# A nanobody against a Flavobacteriales HPt domain protein

The target is an HPt domain-containing protein from a Flavobacteriales bacterium.

Target sequence: MNAFKYQRELDVPFLQQKFGNDIFSAREIIGSFVEMVDNELGILEAALLQRDYKVFARVAHRMKHGLSILGLQQEIKLVDELRAHLASYGSNDRLQLLCRRFVDDLEEKRALFKVEMIRLDNWIEQAANES

Starting nanobody, numbered sequentially along the chain: QVQLVESGGGLVQAGGSLRLSCAASGRTDGIDIMAWFRQAPGKEREFVAAVARSGFTHYADSVKGRFTISRDNAKNTVFLQMNSLKPEDTAVYYCAAFELPGVYQIPIGKRYWGQGTQVTVSS

The two are predicted to dock like this:
Amino acid sequence: MNAFKYQRELDVPFLQQKFGNDIFSAREIIGSFVEMVDNELGILEAALLQRDYKVFARVAHRMKHGLSILGLQQEIKLVDELRAHLASYGSNDRLQLLCRRFVDDLEEKRALFKVEMIRLDNWIEQAANES
Amino acid sequence: QVQLVESGGGLVQAGGSLRLSCAASGRTDGIDIMAWFRQAPGKEREFVAAVARSGFTHYADSVKGRFTISRDNAKNTVFLQMNSLKPEDTAVYYCAAFELPGVYQIPIGKRYWGQGTQVTVSS
């Protein structure tokens, strides 16, 4: 049975160092991330539609822990950037673009991690059948 | 409670093409991702391609550029167009469908597998 190989679109070195052989923990954490995004995307989209950037920034900030646990540094940088922009300049077209990019990145990562969940589940099922 | 039926497998010469279909029936409204996996004799079942209800697609590196996955959400059918086939593509191809869990749980949603369809690529 070959070791599980993460998709190259993810931060493979980070995931391998964090989880190593603990594929069950990786699966659990990835599932938790997908659920977090499922819960928060609607709130982010509603805030963006209403131009409520204070709510948007607050929600994005609370997601940082979930982003960090999967090595999503680009998304963390976007959160820091949009929050700093709001604090320094208030709301404007640039802030709207940063927020839209964050939402788009979250949607993409959720889809990638959903595929990773099914790949992990297949690997786990195959490993169980080897015994 | 989801049943998956694959079709379209067969024997083809290297460089040829095949189109696989998988029709889902039963309680399909919870299915988010449909995918193809394949298993050659003596090898692990491996991921080939996936498509989400949203239209998002993802491919294994070994098939990217040669295979195209698509989905008809109204008919709950997923297709795999396989071009430029190679002998190493020889395998049983399995259709799979995945529900994802609700907001309260981390664990895997329900997984459904078809019976498989044989694809044989001769040199």
């Amino acid at each position: 049975m070959n070791a599980f190989k993460y998709q190259r679109e993810l931060d493979v070195p980070f995931l391998q160092q964090k989880f190593g052989n603990d594929i069950f923990s990786a699966r659990e954490i990835i599932g938790s991330f997908v659920e977090m995004v499922d819960n928060e995307l609607g709130i982010l989209e509603a805030a963006l539609l209403q131009r409520d950037y204070k709510v948007f920034a607050r929600v994005a900030h609370r997601m940082k822990h979930g982003l960090s646990i999967l090595g999503l540094q680009q998304e963390i940088k976007l959160v820091d950037e949009l929050r700093a922009h709001l604090a320094s300049y208030g709301s404007n077209d640039r802030l709207q673009l940063l927020c839209r990019r964050f939402v788009d990145d979250l949607e993409e990562k959720r889809a990638l991690f959903k595929v990773e969940m099914i790949r992990l589940d297949n690997w786990i099922e195959q490993a169980a059948n080897e015994s | 409670q989801v049943q998956l039926v694959e079709s379209g497998g067969g024997l083809v010469q290297a460089g040829g093409s095949l189109r696989l279909s998988c029709a889902a029936s039963g309680r399909t409204d919870g299915i988010d991702i449909m995918a193809w996996f394949r298993q050659a004799p003596g090898k692990e079942r491996e991921f080939v391609a996936a498509v989400a209800r949203s239209g998002f697609t993802h491919y294994a590196d070994s098939v990217k550029g040669r295979f195209t996955i698509s989905r008809d959400n109204a008919k709950n059918t997923v297709f795999l167009q396989m071009n430029s086939l190679k002998p190493e593509d020889t395998a049983v191809y399995y259709c799979a469908a995945f529900e994802l869990p609700g907001v309260y749980q981390i664990p895997i949603g329900k997984r459904y597998w078809g019976q498989g369809t044989q694809v044989t690529v001769s040199s």

Nothing here was measured: all structures and effects on binding are a model's predictions.

## Position 56 in CDR2

What happens if the binder's Asp32 goes to Ile in CDR1 and Phe56 to Gly in CDR2? The variant is predicted to bind far worse, and the starting design stays. Asp32 forms a salt bridge with the target's Lys114, while Phe56 rests on the target's Ala111 and Leu112. The mutations remove both a charge and a hydrophobic ring, but with no reliable pose for the variant, either loss could be responsible.

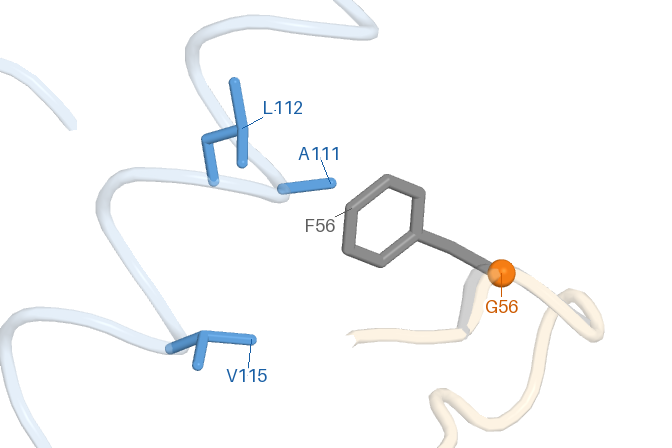
Phe56 to Gly, overlaid on the earlier pose by the target's Ala111, Leu112 and Val115, with the old side chain gray, the new orange and target residues blue. Here and below, any dashes link polar atoms that lie close in one sampled model; some don't hold up in repeat predictions, and the text doesn't count them.

How about Phe56 to Tyr, with Gly102 to Tyr in CDR3? This pair is predicted to be neutral and is not kept. Tyr56 covers the target's Ala111 and Leu112 just as Phe did, so the patch seems to tolerate a hydroxyl on the ring. Neither residue at 102 holds a steady contact.

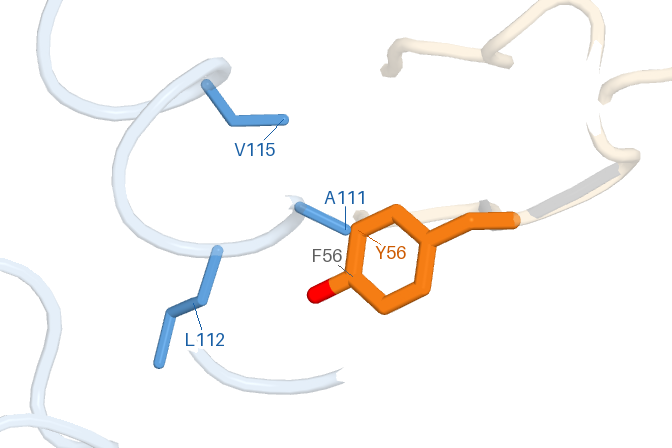
Phe56 to Tyr, beside the target's Ala111, Leu112 and Val115.

And Phe56 to Leu, alongside Gly102 to His and Gln105 to Tyr in CDR3? These are predicted to impair binding severely and are dropped. Leu56 reaches the target's Ala111 but not Leu112. His102 only grazes the target's Glu35 and Asp38, and Tyr105 loses Gln's faint contact with Glu35. Thinner coverage at 56 is a plausible cause, though CDR3 contacts rearrange too.

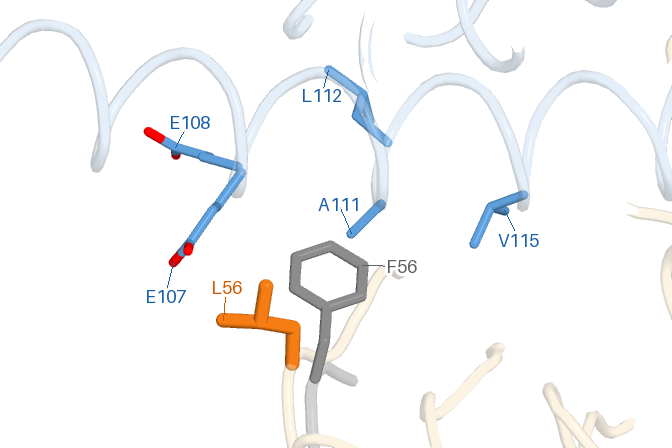
Phe56 to Leu, near the target's Ala111, Leu112 and Val115.

## CDR3 and the target's Ile118

What does Phe98 to Tyr do in CDR3? It is predicted to improve binding, making this the best design so far. Both rings lie against the target's Ile118, and the binder's Arg111 stops packing on the target's Asp121. The added hydroxyl may suit a partly exposed position, but the contacts do not explain the gain.

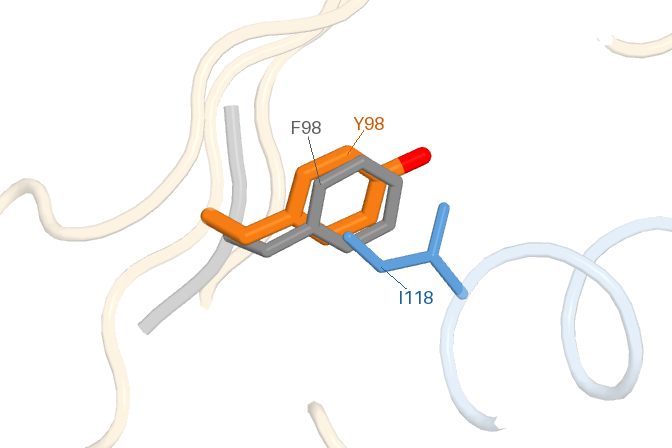
Phe98 to Tyr, against the target's Ile118.

With Tyr98 in place, does Gly109 to Thr matter? The predicted effect is neutral, so Gly stays. Neither version of this CDR3 residue touches the target consistently.

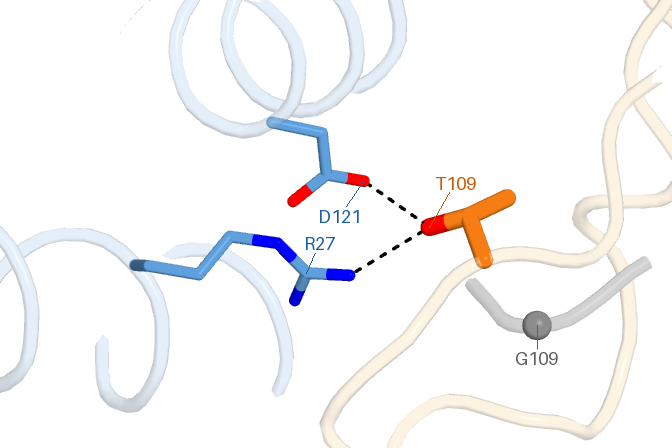
Gly109 to Thr, near the target's Arg27 and Asp121.

## The loops across the target's helices

What comes of Phe56 to Arg with Ile106 to Val in CDR3? The design is predicted to bind much worse and is discarded. Previously, Phe56 covered the target's Ala111 and Leu112, and Ile106 leaned on its Arg27. No dependable pose emerges now. A charge on that nonpolar patch may be costly, though the shorter Val could contribute.

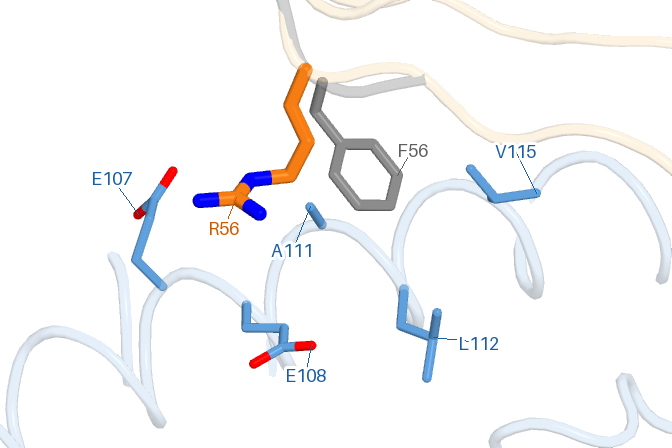
Phe56 to Arg, near the target's Glu108, Ala111 and Leu112.

What if CDR3 takes Tyr104 to Phe, Pro107 to Met and Arg111 to Tyr? The trio is predicted to be strongly deleterious and is set aside. Tyr104 lay along the target's Val34, Glu35 and Asp38, hydrogen bonding to the last, whereas Phe104 makes no lasting contact. Met107, like Pro, only brushes the target. Tyr111 gives up a salt bridge with the target's Glu125 to pack on Met117, Ile118 and Asp121. The whole pose shifts, so no single loss can be blamed.

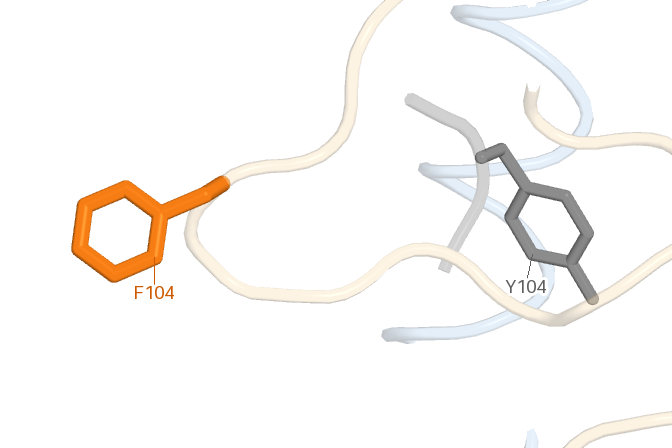
Tyr104 to Phe, with the old binder overlaid on the new pose and no target residue near enough to draw.

How do Phe56 to Tyr, Tyr98 to Leu and, also in CDR3, Ile108 to Tyr fare together? Predicted binding is about unchanged, and none is kept. Tyr56 preserves its contacts, while Leu98 meets the target's Met117 instead of Ile118. Position 108, formerly a glancing contact, now spreads over the target's Gly31, Val34 and Glu35, with hydrogen bonds to Asp38 and, through its backbone, Arg27. The binder's Tyr104 meanwhile lets go of Val34 and its bond to Asp38, so one tyrosine appears to stand in for another.

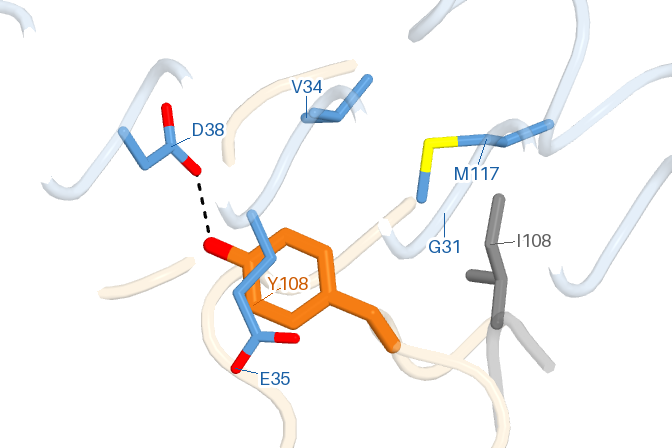
Ile108 to Tyr by the target's Gly31, Val34, Glu35 and Asp38, with the old binder overlaid on the new pose.

What about His58 to Leu in CDR2, with Tyr98 to Trp? This step is predicted to impair binding and is not adopted. Leu58 still touches the target's Gln7, Glu9 and Val115 and adds Leu112, but cannot make the hydrogen bond His offered to Gln7. Trp98 stays on the target's Ile118, while the binder's Tyr104 loses Val34, Glu35 and its bond to Asp38. The lost polar contacts may outweigh the extra packing.

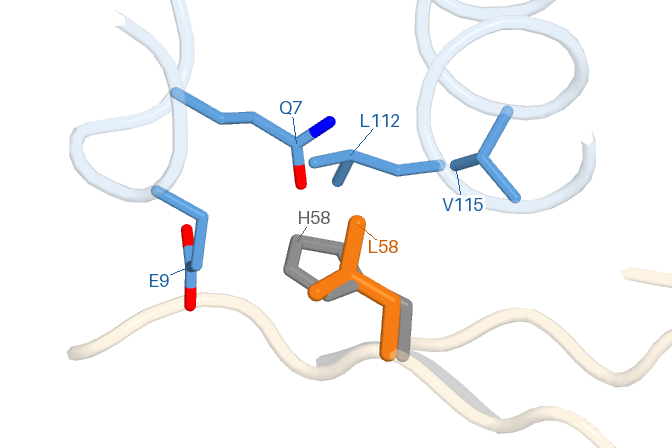
His58 to Leu, among the target's Gln7, Glu9, Leu112 and Val115.

## Around the target's Lys114 and Arg27

What follows from Ile33 to Trp in CDR1 and Pro107 to Trp? The pair is predicted to bind far worse and is dropped. Ile33 sat against the target's Lys114 and Pro107 skimmed its Arg27, but the variant cannot be placed with confidence. Crowding by either large ring is one possible explanation.

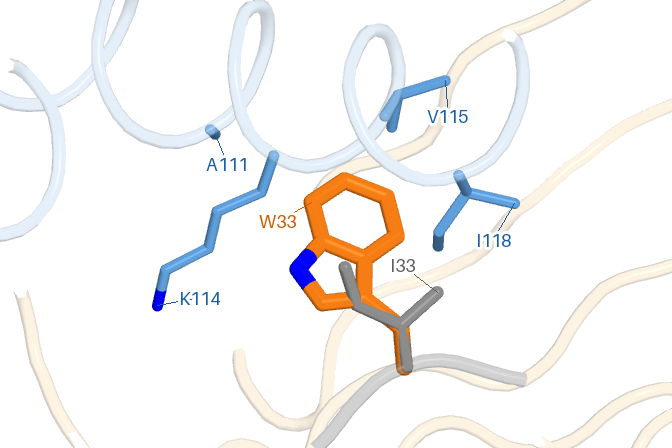
Ile33 to Trp, overlaid on the earlier pose near the target's Lys114, Val115 and Ile118.

And from Ala52 to Leu in CDR2, with Ile106 to Tyr and Gly109 to Thr? The combination is predicted to be beneficial and becomes the best design so far. Leu52 reaches the target's Ala111 and Lys114, where Ala had no steady contact. Ile106 packed only on the target's Arg27, and Tyr adds Phe24, Asp121 and Ile124, a mixed surface suited to a ring with a polar tip. Thr109 again makes no steady contact and was neutral alone, so the gain probably comes from 52, 106 or both.

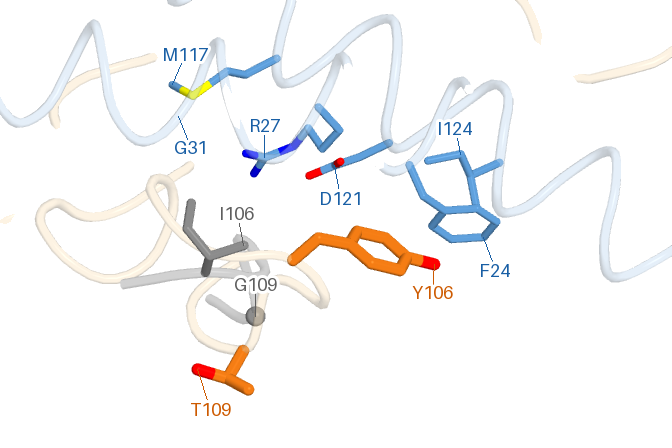
Ile106 to Tyr and Gly109 to Thr, near the target's Phe24, Arg27, Asp121 and Ile124.

On this new background, what do Asp32 to Met and Phe56 to Arg do? They are predicted to be highly deleterious and are not retained. No trustworthy pose is found. Met cannot form Asp's salt bridge with the target's Lys114, and Arg replaces the ring on its Ala111 and Leu112. Every variant lacking an aromatic residue at 56 has fared badly, though always alongside other mutations.

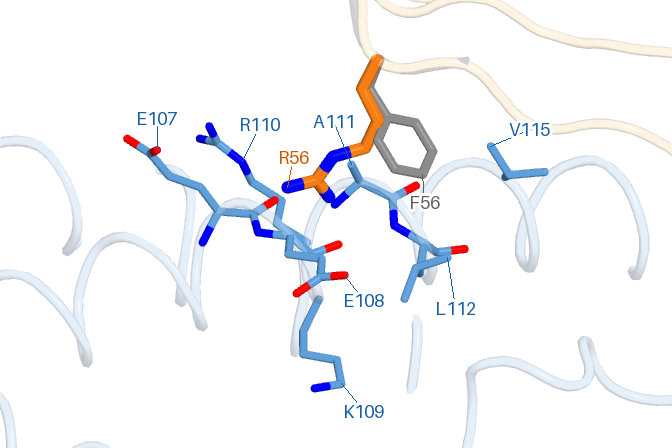
Phe56 to Arg, overlaid on the earlier pose by the target's Arg110, Ala111 and Leu112.

What happens with Ile33 to Leu and Leu52 to Trp? Binding is predicted to be much worse, so both are dropped. Leu33 keeps Ile's contact with the target's Ile118 but loses Lys114. Trp52 adds the target's Val115 to Ala111 and Lys114, yet the binder's Phe56 comes off Leu112. The bulky Trp may be displacing its neighbor.

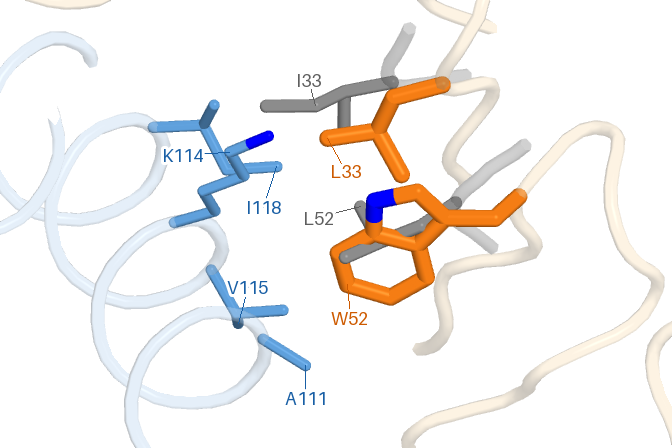
Leu52 to Trp and Ile33 to Leu, by the target's Ala111, Lys114, Val115 and Ile118.

## The middle of CDR3

How does Ile33 to Leu fare with Tyr104 to Asn and Tyr106 to Trp? The set is predicted to be neutral and is not carried forward. Leu33 now touches the target's Lys114, Val115 and Ile118, which points toward Trp52 as the previous step's problem. Asn104 swaps Tyr's broad contacts for hydrogen bonds to the target's Ser32 and Glu35. Trp106 keeps all of Tyr's partners and adds a hydrogen bond to the target's Asp121, so gains and losses may cancel.

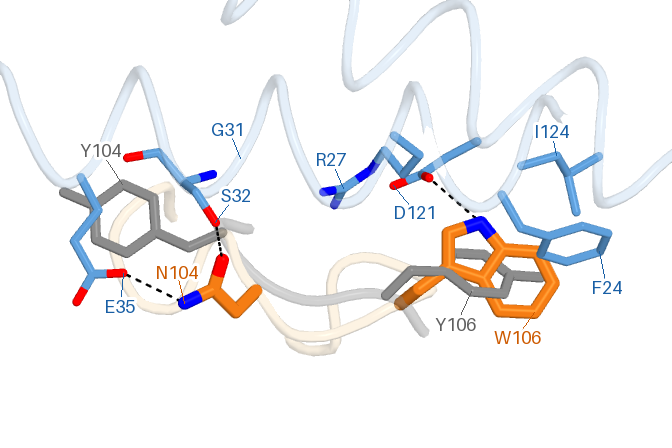
Tyr104 to Asn and Tyr106 to Trp, near the target's Phe24, Arg27, Ser32, Glu35 and Asp121.

What is the effect of Asp32 to Tyr with Tyr106 to Arg? Little change in binding is predicted, and the best design so far stands. Tyr32 packs against the target's Lys114 in place of the salt bridge. Arg106 abandons the target's Phe24, Asp121 and Ile124 and just grazes Arg27, while the binder's Gln105 gains a hydrogen bond to the target's Glu35. Neither the salt bridge nor the ring at 106 looks indispensable.

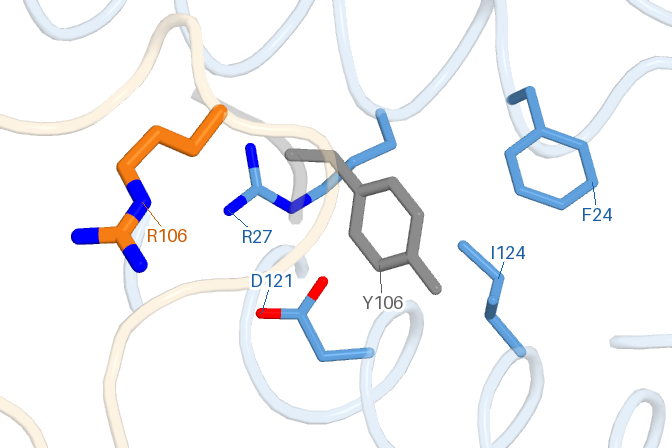
Tyr106 to Arg, by the target's Phe24, Arg27, Asp121 and Ile124.

What about Leu52 to Gln with Tyr104 to Asn? These too are predicted to be neutral and are left behind. Gln52 retains the packing on the target's Ala111 and Lys114 and hydrogen bonds to Ala111's backbone. Asn104 has no steady contact here, so Tyr104's hold on the target's Val34, Glu35 and Asp38 appears dispensable or compensated.

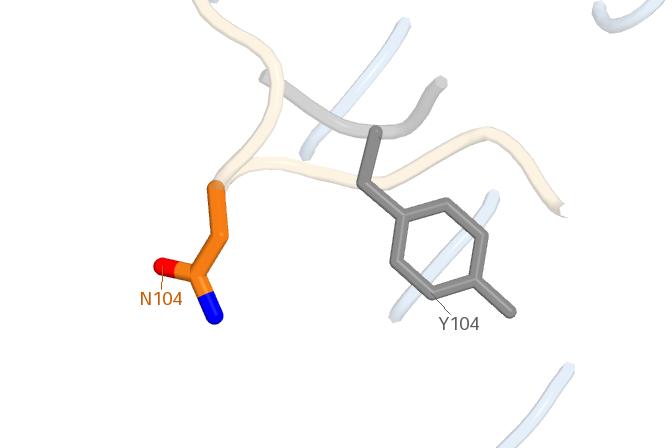
Tyr104 to Asn, with the old binder overlaid on the new pose and no target residue within drawing range.

What do Gln105 to Ser and Pro107 to Glu bring? The design is predicted to bind better, and both are kept. Ser105 lightly touches the target's Arg27 and Glu28, where Gln brushed only Arg27, and neither residue at 107 has a steady contact. Elsewhere, the binder's Leu100 regains the target's Lys114, and its framework Glu44 bonds to the backbone of the target's Asn2 and no longer sits near the like-charged Glu130. The mutated residues' own contacts do not explain the gain, which may reflect altered loop shape.

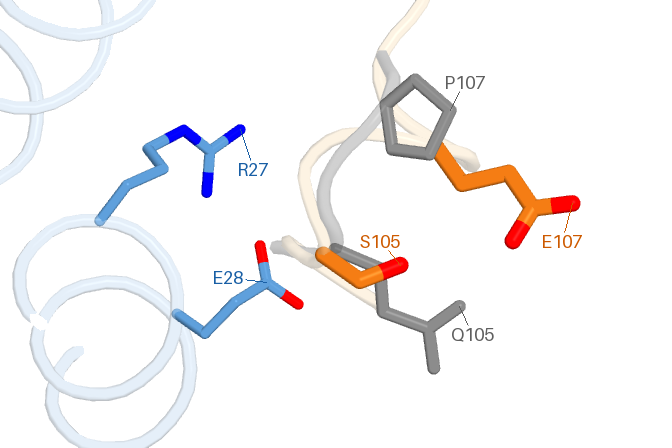
Gln105 to Ser and Pro107 to Glu, near the target's Arg27 and Glu28.

## The whole interface

The best design overall carries Ala52 to Leu, Phe98 to Tyr, Gln105 to Ser, Ile106 to Tyr, Pro107 to Glu and Gly109 to Thr. It is predicted to bind far better than the start, with a confidently modelled interface.

Final sequence: QVQLVESGGGLVQAGGSLRLSCAASGRTDGIDIMAWFRQAPGKEREFVAAVLRSGFTHYADSVKGRFTISRDNAKNTVFLQMNSLKPEDTAVYYCAAYELPGVYSYEITKRYWGQGTQVTVSS

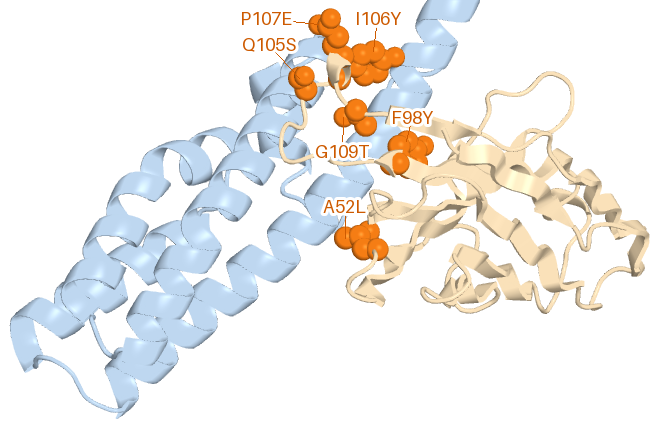
The final complex, with the target pale blue, the binder pale orange and the side chains that differ from the start as orange spheres.

The predictions favor a binder that covers the target's helical stretch from Ala111 to Ile118: Phe or Tyr at 56, a medium-sized Leu or Gln at 52, Ile or Leu at 33, and Tyr at 98. On CDR3, Tyr104 lies by the target's Val34 and Asp38, and Tyr106 by Phe24 and Ile124, though both proved replaceable in combinations. Ser105 and Glu107 are favored as a pair.

Polar contacts surround this core. The binder's His58 bonds to the target's Gln7, Asp32 pairs with Lys114, and Arg111 with Asp121 and Glu125. The framework contributes as well, with Phe37 and Phe47 packing on the helix, and Arg45, Asp61 and Lys64 pairing with the target's Glu125, Arg8 and Glu9.

The predictions argue against a nonaromatic residue at 56, Trp at 33, 52 or 107, and giving up the polar side chains at 58 and 111. Each of these warnings comes from combined mutations, so none is isolated as a cause.